# Substitutions in a minibinder against HypA

The target is the hydrogenase maturation factor HypA from Gammaproteobacteria.

Target sequence: MHEITLSQRALEIIEQQAQQAGARRVTGVWLKVGAFSCVEASALTFCFELVCRGTLAEGCELHIAEQQAECWCDRCQQYVHLVSQHVRRCPHCNNDQLQIVADDGLQIQRLELE

Starting binder sequence: QVILGGGPNGPNMRVPMAPPSLREARLILRFLRRIRRSARSDPAAAMSDDQMRRAGAEIRDPERLVRALERAAQ

In silico complex, binder last:
Amino acid sequence: MHEITLSQRALEIIEQQAQQAGARRVTGVWLKVGAFSCVEASALTFCFELVCRGTLAEGCELHIAEQQAECWCDRCQQYVHLVSQHVRRCPHCNNDQLQIVADDGLQIQRLELE
Amino acid sequence: QVILGGGPNGPNMRVPMAPPSLREARLILRFLRRIRRSARSDPAAAMSDDQMRRAGAEIRDPERLVRALERAAQ
């Protein structure tokens, strides 16, 4: 588990974007966590707050969106979203042999700057 | 106020998921140790007991990584 490393990397990207925009403050950050990224949202929130201290992003509003796990169901011949990341069964036909197609990364979706 | 939206597939807005490098681990250790010291010396701005325990755990993981990477470089 490396949420502190991911938080520091995210902050570095955010600082580069803010500097390129000529901003003095980062007031809002929107992150997307892939369903299969193995990133724990509560741990990421804690670590991100820590790394932001003393930077232009200190005290920013953090928004984390956890992407639903998207899978292909051969039986239904369609993409489905799992009800829970712990239950890998098609919600329509209960097929347990799903092909995972969801994004497994961490993304910065949106920044609010001043 | 400026609002920036990263493209959903843009690589500049994706956070690298690779394990930390030795350089990254050393920088994070220095940073966490500074935060931990600051919280101890200023009780009014101090982290909760739970936050202090979590910060200690994060420091331990980067220390283990630094030692392992330094051994491998010998």
């Amino acid at each position: 588990m490396h949420e502190i490393t991911l938080s520091q990397r995210a902050l570095e990207i955010i600082e580069q974007q803010a500097q390129q925009a000529g901003a003095r403050r980062v007031t809002g950050v929107w992150l997307k966590v892939g369903a299969f990224s193995c990133v724990e949202a509560s741990a990421l929130t804690f670590c991100f707050e820590l790394v932001c201290r003393g930077t232009l992003a200190e005290g920013c509003e953090l928004h984390i969106a956890e992407q639903q796990a998207e899978c292909w169901c051969d039986r239904c011949q369609q993409y489905v979203h799992l009800v829970s990341q712990h239950v890998r069964r098609c919600p329509h036909c209960n097929n347990d042999q799903l092909q995972i197609v969801a994004d497994d990364g961490l993304q910065i979706q949106r920044l609010e700057l001043e | 106020q400026v609002i920036l939206g990263g493209g959903p597939n843009g690589p500049n807005m994706r956070v690298p998921m690779a394990p930390p490098s030795l350089r990254e681990a050393r920088l994070i250790l220095r940073f966490l140790r500074r935060i931990r010291r600051s919280a101890r010396s200023d009780p009014a701005a101090a982290m909760s007991d739970d936050q202090m325990r979590r910060a200690g755990a994060e420091i331990r993981d980067p220390e283990r990584l630094v030692r392992a990477l330094e051994r491998a470089a010998q």

All structures and outcomes are computed rather than measured, with each effect judged by comparing predicted interfaces.

## The face around target Arg9 and Glu12

Problem: Leu27, in the binder's first helix, has no stable contact with the target. What does L27R do?

Solution: Predicted affinity rises, and this candidate becomes the parent. Arg27 lies against target Gln8 and forms a salt bridge with Glu12, so a complementary charge probably puts an idle position to work.

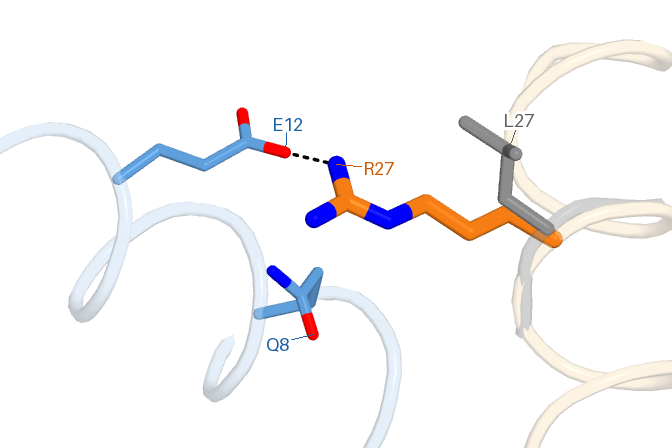
L27R beside target Gln8 and Glu12, with the old side chain gray, the new one orange and target residues blue. Each close-up shows one of several predicted models, with close polar atoms joined by dashes; a bond that most other predictions lack is treated as absent in the text.

Problem: Binder loop residue Val15 nestles among target Leu6, Arg9, Ala10, Leu106 and Ile108, pairing backbones with Leu106. How does V15D fare?

Solution: It underperforms badly in silico. Asp15 only grazes target Arg9, and the binder shifts its pose. Burying a carboxylate in this largely hydrophobic pocket is probably too costly.

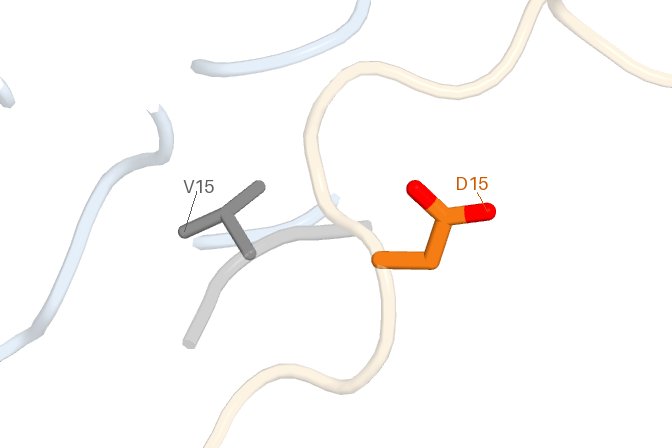
V15D, with the old binder overlaid on the new pose.

## The binder's helices

Problem: Binder Arg27 touches target Gln8 and Glu12, while Glu58, in the second helix, hydrogen-bonds to target His2 and Thr5 and touches Ile4. What follows from R27E+E58P?

Solution: Predicted affinity falls. Glu27 puts a negative charge near target Glu12, and Pro58 holds no lasting contact. Repulsion, lost contacts and proline's strain on a helix could all contribute.

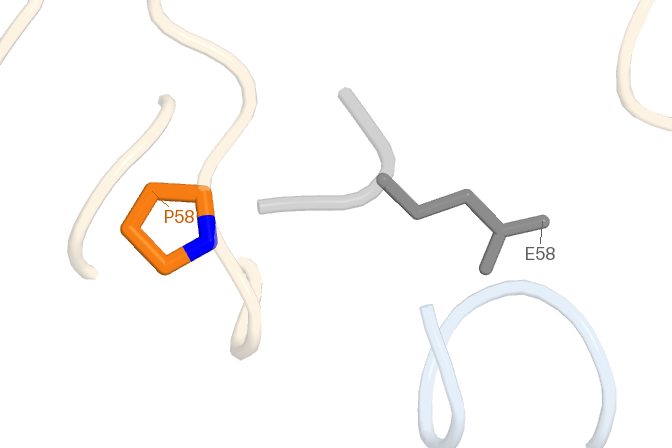
E58P, with the old binder superimposed on the new pose.

Problem: Phe31, in the binder's first helix, rests on target Leu50 and Val51, and binder Glu58 meets target His2, Ile4 and Thr5. How does F31L+E58V compare?

Solution: It outperforms the parent in silico, and both substitutions carry forward. Leu31 merely brushes target Gln8, while Val58 settles against target Ile4, Phe46 and Cys47. Valine plausibly suits this nonpolar patch better than glutamate, though neither substitution is tested alone.

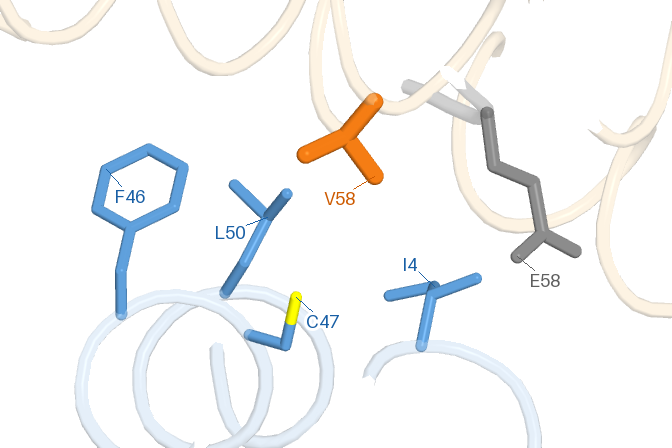
E58V with target Ile4, Phe46, Cys47 and Leu50, the old binder overlaid on the new pose.

Problem: Leu65, in the binder's second helix, leans on target Met1. What is the effect of L65Y?

Solution: The candidate underperforms in silico. Tyr65 touches and hydrogen-bonds to target His2 instead, while the contacts of binder Met17 and Pro20 rearrange. The new bond apparently does not repay the disturbance.

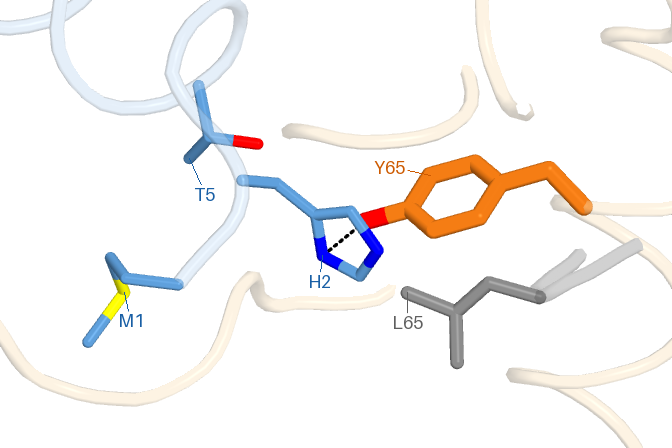
L65Y near target Met1, His2 and Thr5.

## The loop pocket and the patch around target Leu50

Problem: Binder Val15 occupies the pocket formed by target Leu6, Arg9, Ala10, Leu106 and Ile108. What happens with V15I?

Solution: Predicted affinity holds steady, and the parent stays. Ile15 keeps the same neighbors and the backbone bond to target Leu106, suggesting that an extra carbon fits but adds little.

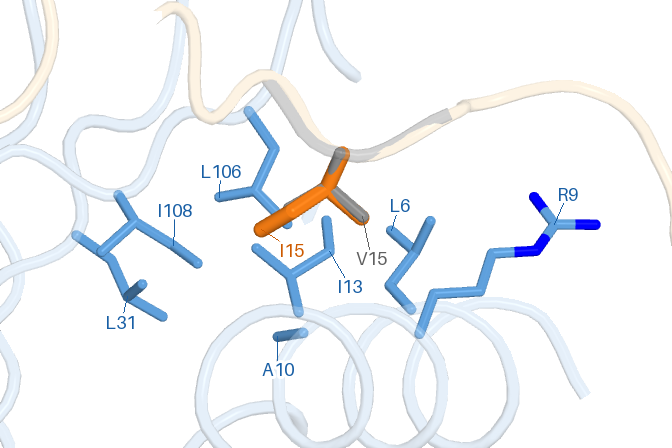
V15I among target Leu6, Arg9, Ala10, Ile13, Leu31, Leu106 and Ile108.

Problem: In the binder's first helix, Leu31 skims target Gln8, and Ile35 contacts target Leu50 and Arg53. Where does L31N+I35M rank?

Solution: It is about level with the parent in silico and is not kept. Asn31 and Met35 have the same partners as before. Position 31 seems only lightly engaged, and methionine can apparently supply isoleucine's nonpolar surface.

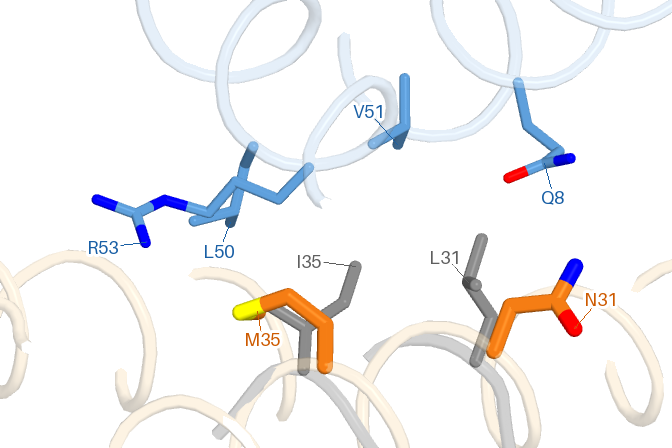
L31N+I35M with target Gln8, Leu50, Val51 and Arg53.

Problem: Binder loop residue Met47 lies against target Leu50 and Arg53, and Ala55, in the second helix, also meets that leucine. What does M47A+A55S do?

Solution: Predicted affinity falls sharply. Ala47 has no stable contact, Ser55 scarcely reaches target Phe46, and binder Ala45 loses its backbone bond to target Arg53. Binder Leu32 also leaves target Leu50, so uncovering that leucine is a likely cause, although the substitutions cannot be judged separately.

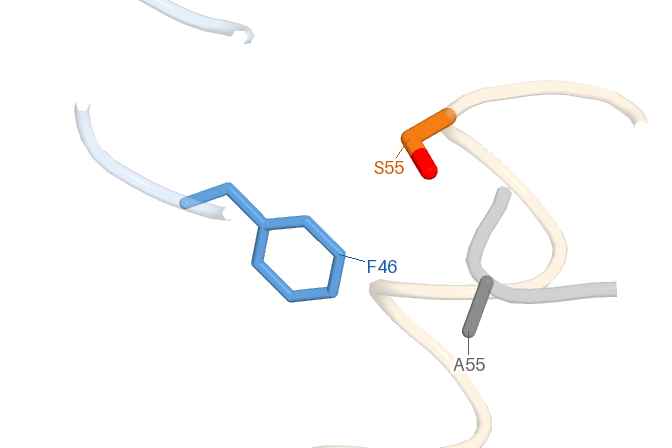
A55S near target Phe46, with the old binder overlaid on the new pose.

Problem: Binder loop residue Pro16 rests against target Arg9 and bonds to it through the backbone, while Pro62, in the second helix, touches target Met1. How does P16I+P62Q fare?

Solution: Predicted affinity rises, making this the new parent. Ile16 retains only the backbone bond, and Gln62 just grazes target Ile4. The contacts do not explain the gain, though removing a proline might help the helix.

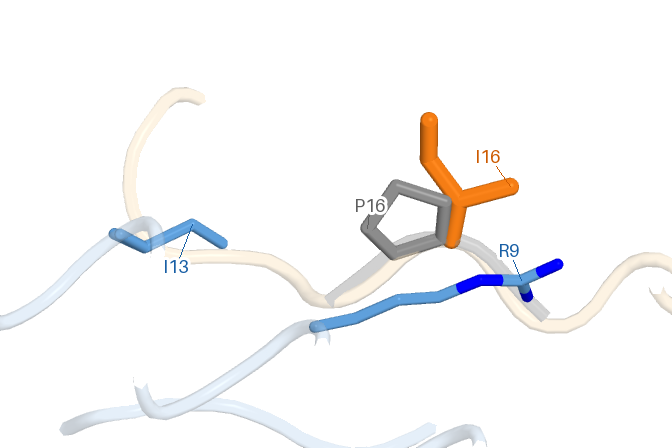
P16I beside target Arg9 and Ile13.

## The strand pairing and neighboring loop

Problem: Ile3, in the binder's strand, touches target Arg110, and binder Leu65 now has no regular partner. What comes of I3L+L65E?

Solution: Predicted affinity barely moves, so the parent remains. Leu3 contacts target Gln17, Leu111 and Leu113, taking over binder Leu4's backbone bond to Leu111, while Glu65 hydrogen-bonds to target His2. The strand appears to slip by a residue into a comparable pairing.

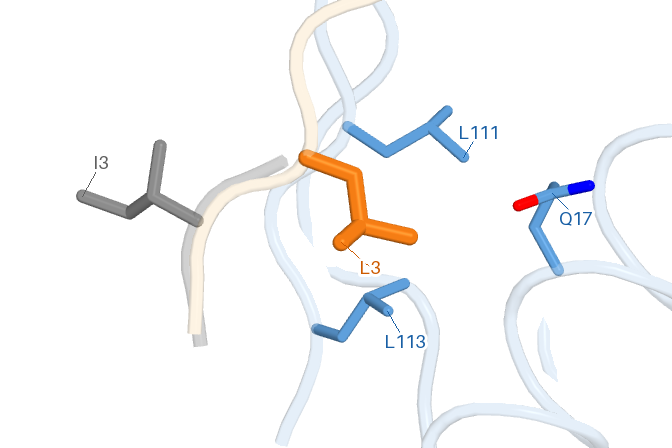
I3L with target Gln17, Leu111 and Leu113, the old binder overlaid on the new pose.

Problem: Binder Ile3 contacts target Arg110, and binder Ile16 bonds through its backbone to target Arg9. What about I3L+I16P?

Solution: The candidate roughly ties in silico and is set aside. Leu3 again pairs with target Leu111, and Pro16 regains its packing against target Arg9. This hints that isoleucine is not essential at position 16, though the strand change could mask an effect.

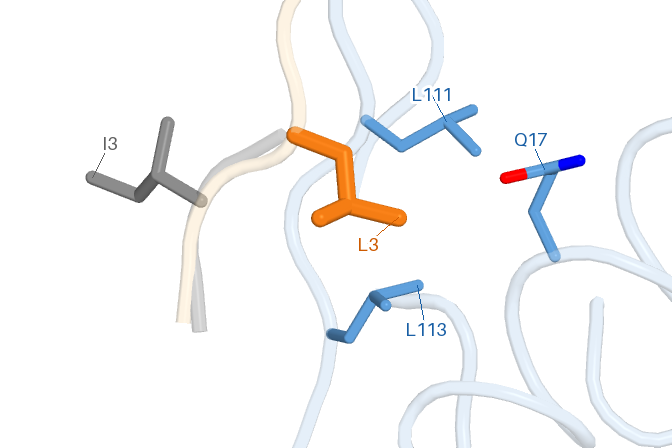
I3L against target Gln17, Leu111 and Leu113, with the old binder superimposed on the new pose.

Problem: Binder strand residue Leu4 pairs backbones with target Leu111 and touches both it and Leu113. How does L4R compare?

Solution: Predicted affinity is about the same, and Leu4 stays. Arg4 sits near the like charge of target Arg110, but binder Gln1, Val2 and Ile3 find new contacts, which may compensate.

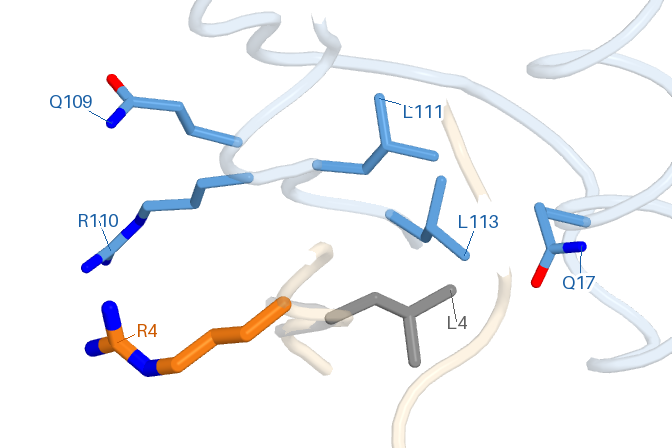
L4R with target Gln17, Gln109, Arg110, Leu111 and Leu113.

Problem: Binder Val15 now touches target Leu6, Arg9, Ala10 and Leu106, with a backbone bond to the last. What does V15W do?

Solution: It performs much like the parent in silico and is not adopted. Trp15 additionally reaches target Ile13, Gln107 and Ile108 but gives up the backbone bond, and the strand slips. Broader hydrophobic contact may offset the lost bond.

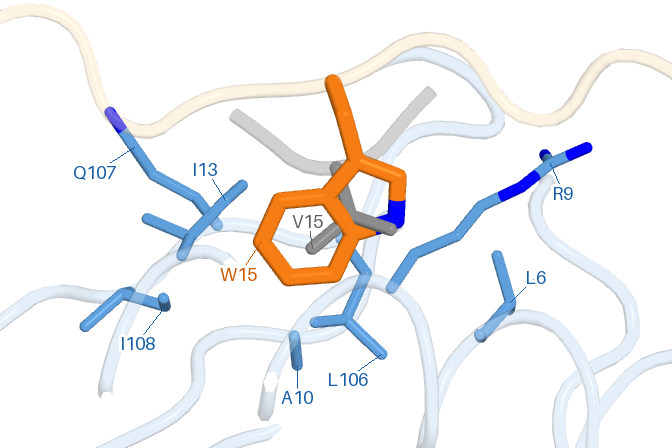
V15W among target Leu6, Arg9, Ala10, Ile13, Leu106, Gln107 and Ile108.

## The binder's first helix, loop and strand

Problem: Binder Ile3 lies on target Arg110, and Leu32, in the first helix, meets target Ile4 and Leu50. What results from I3K+L32R?

Solution: Predicted affinity falls steeply. The binder cannot be placed reliably, so its new contacts are unknown. Arginine on a hydrophobic patch and lysine near target Arg110 are both plausible causes.

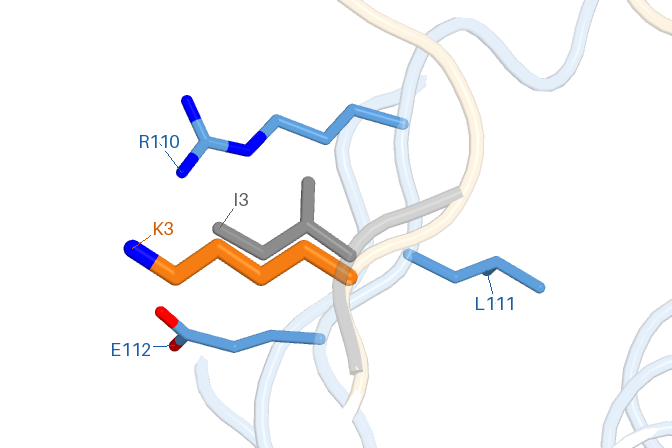
I3K with target Arg110, Leu111 and Glu112.

Problem: Binder loop residue Arg14 forms a salt bridge with target Asp103 and touches Gln107, while binder Leu32 contacts target Ile4 and Leu50. How does R14E+L32Y rank?

Solution: The pair underperforms in silico. Glu14 still touches target Gln107 but loses the salt bridge, and Tyr32 keeps target Ile4 while trading Leu50 for Val51. The charge reversal, the bulkier ring or both may be responsible.

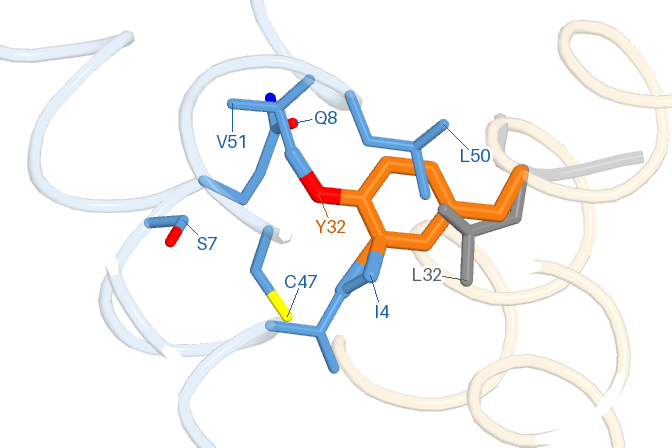
L32Y among target Ile4, Ser7, Gln8, Cys47, Leu50 and Val51.

Problem: Binder Leu4 lies against target Leu111 and Leu113, pairing backbones with the former. What is the effect of L4A?

Solution: Predicted affinity is essentially unchanged, and the parent stands. Ala4 only brushes target Gln109 and Arg110, while binder Ile3 picks up the bond to target Leu111 and the contact with Leu113. A shifted pairing again seems to absorb the change.

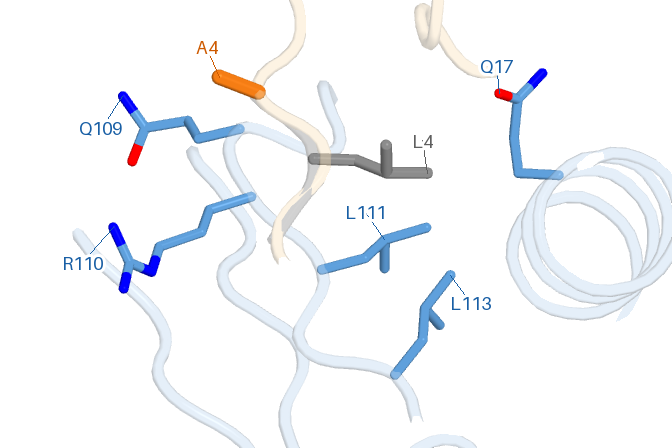
L4A with target Gln17, Gln109, Arg110, Leu111 and Leu113.

## What HypA wants from a binder

The best candidate carries P16I+L27R+F31L+E58V+P62Q. It far outperforms the start in silico, with a confidently predicted interface.

Final binder sequence: QVILGGGPNGPNMRVIMAPPSLREARRILRLLRRIRRSARSDPAAAMSDDQMRRAGAVIRDQERLVRALERAAQ

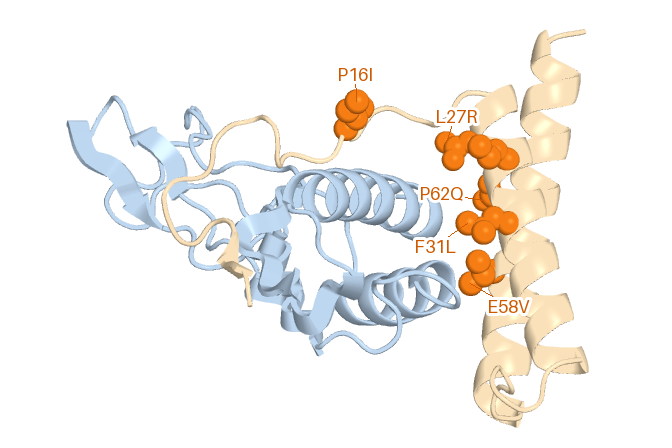
The final complex, with the target pale blue, the binder pale orange and side chains that differ from the start as orange spheres.

The predictions favor a hydrophobic residue at binder position 15, where valine, isoleucine and tryptophan all serve, and arginine at 27 opposite target Glu12. With less certainty, because the substitutions come in pairs, they favor arginine at 14 opposite target Asp103 and nonpolar residues at 32, 47, 55 and 58 around target Ile4, Phe46, Leu50 and Arg53.

The binder's strand pairs with the target's backbone around Leu111 and tolerates several side chains at position 4, apparently by sliding. Binder positions 16, 31 and 35 also show some latitude.

The predictions disfavor aspartate at 15 and tyrosine at 65. Paired substitutions also caution against reversing the charge at 14 or 27, placing proline at 58 or arginine or tyrosine at 32, and stripping nonpolar cover from target Leu50.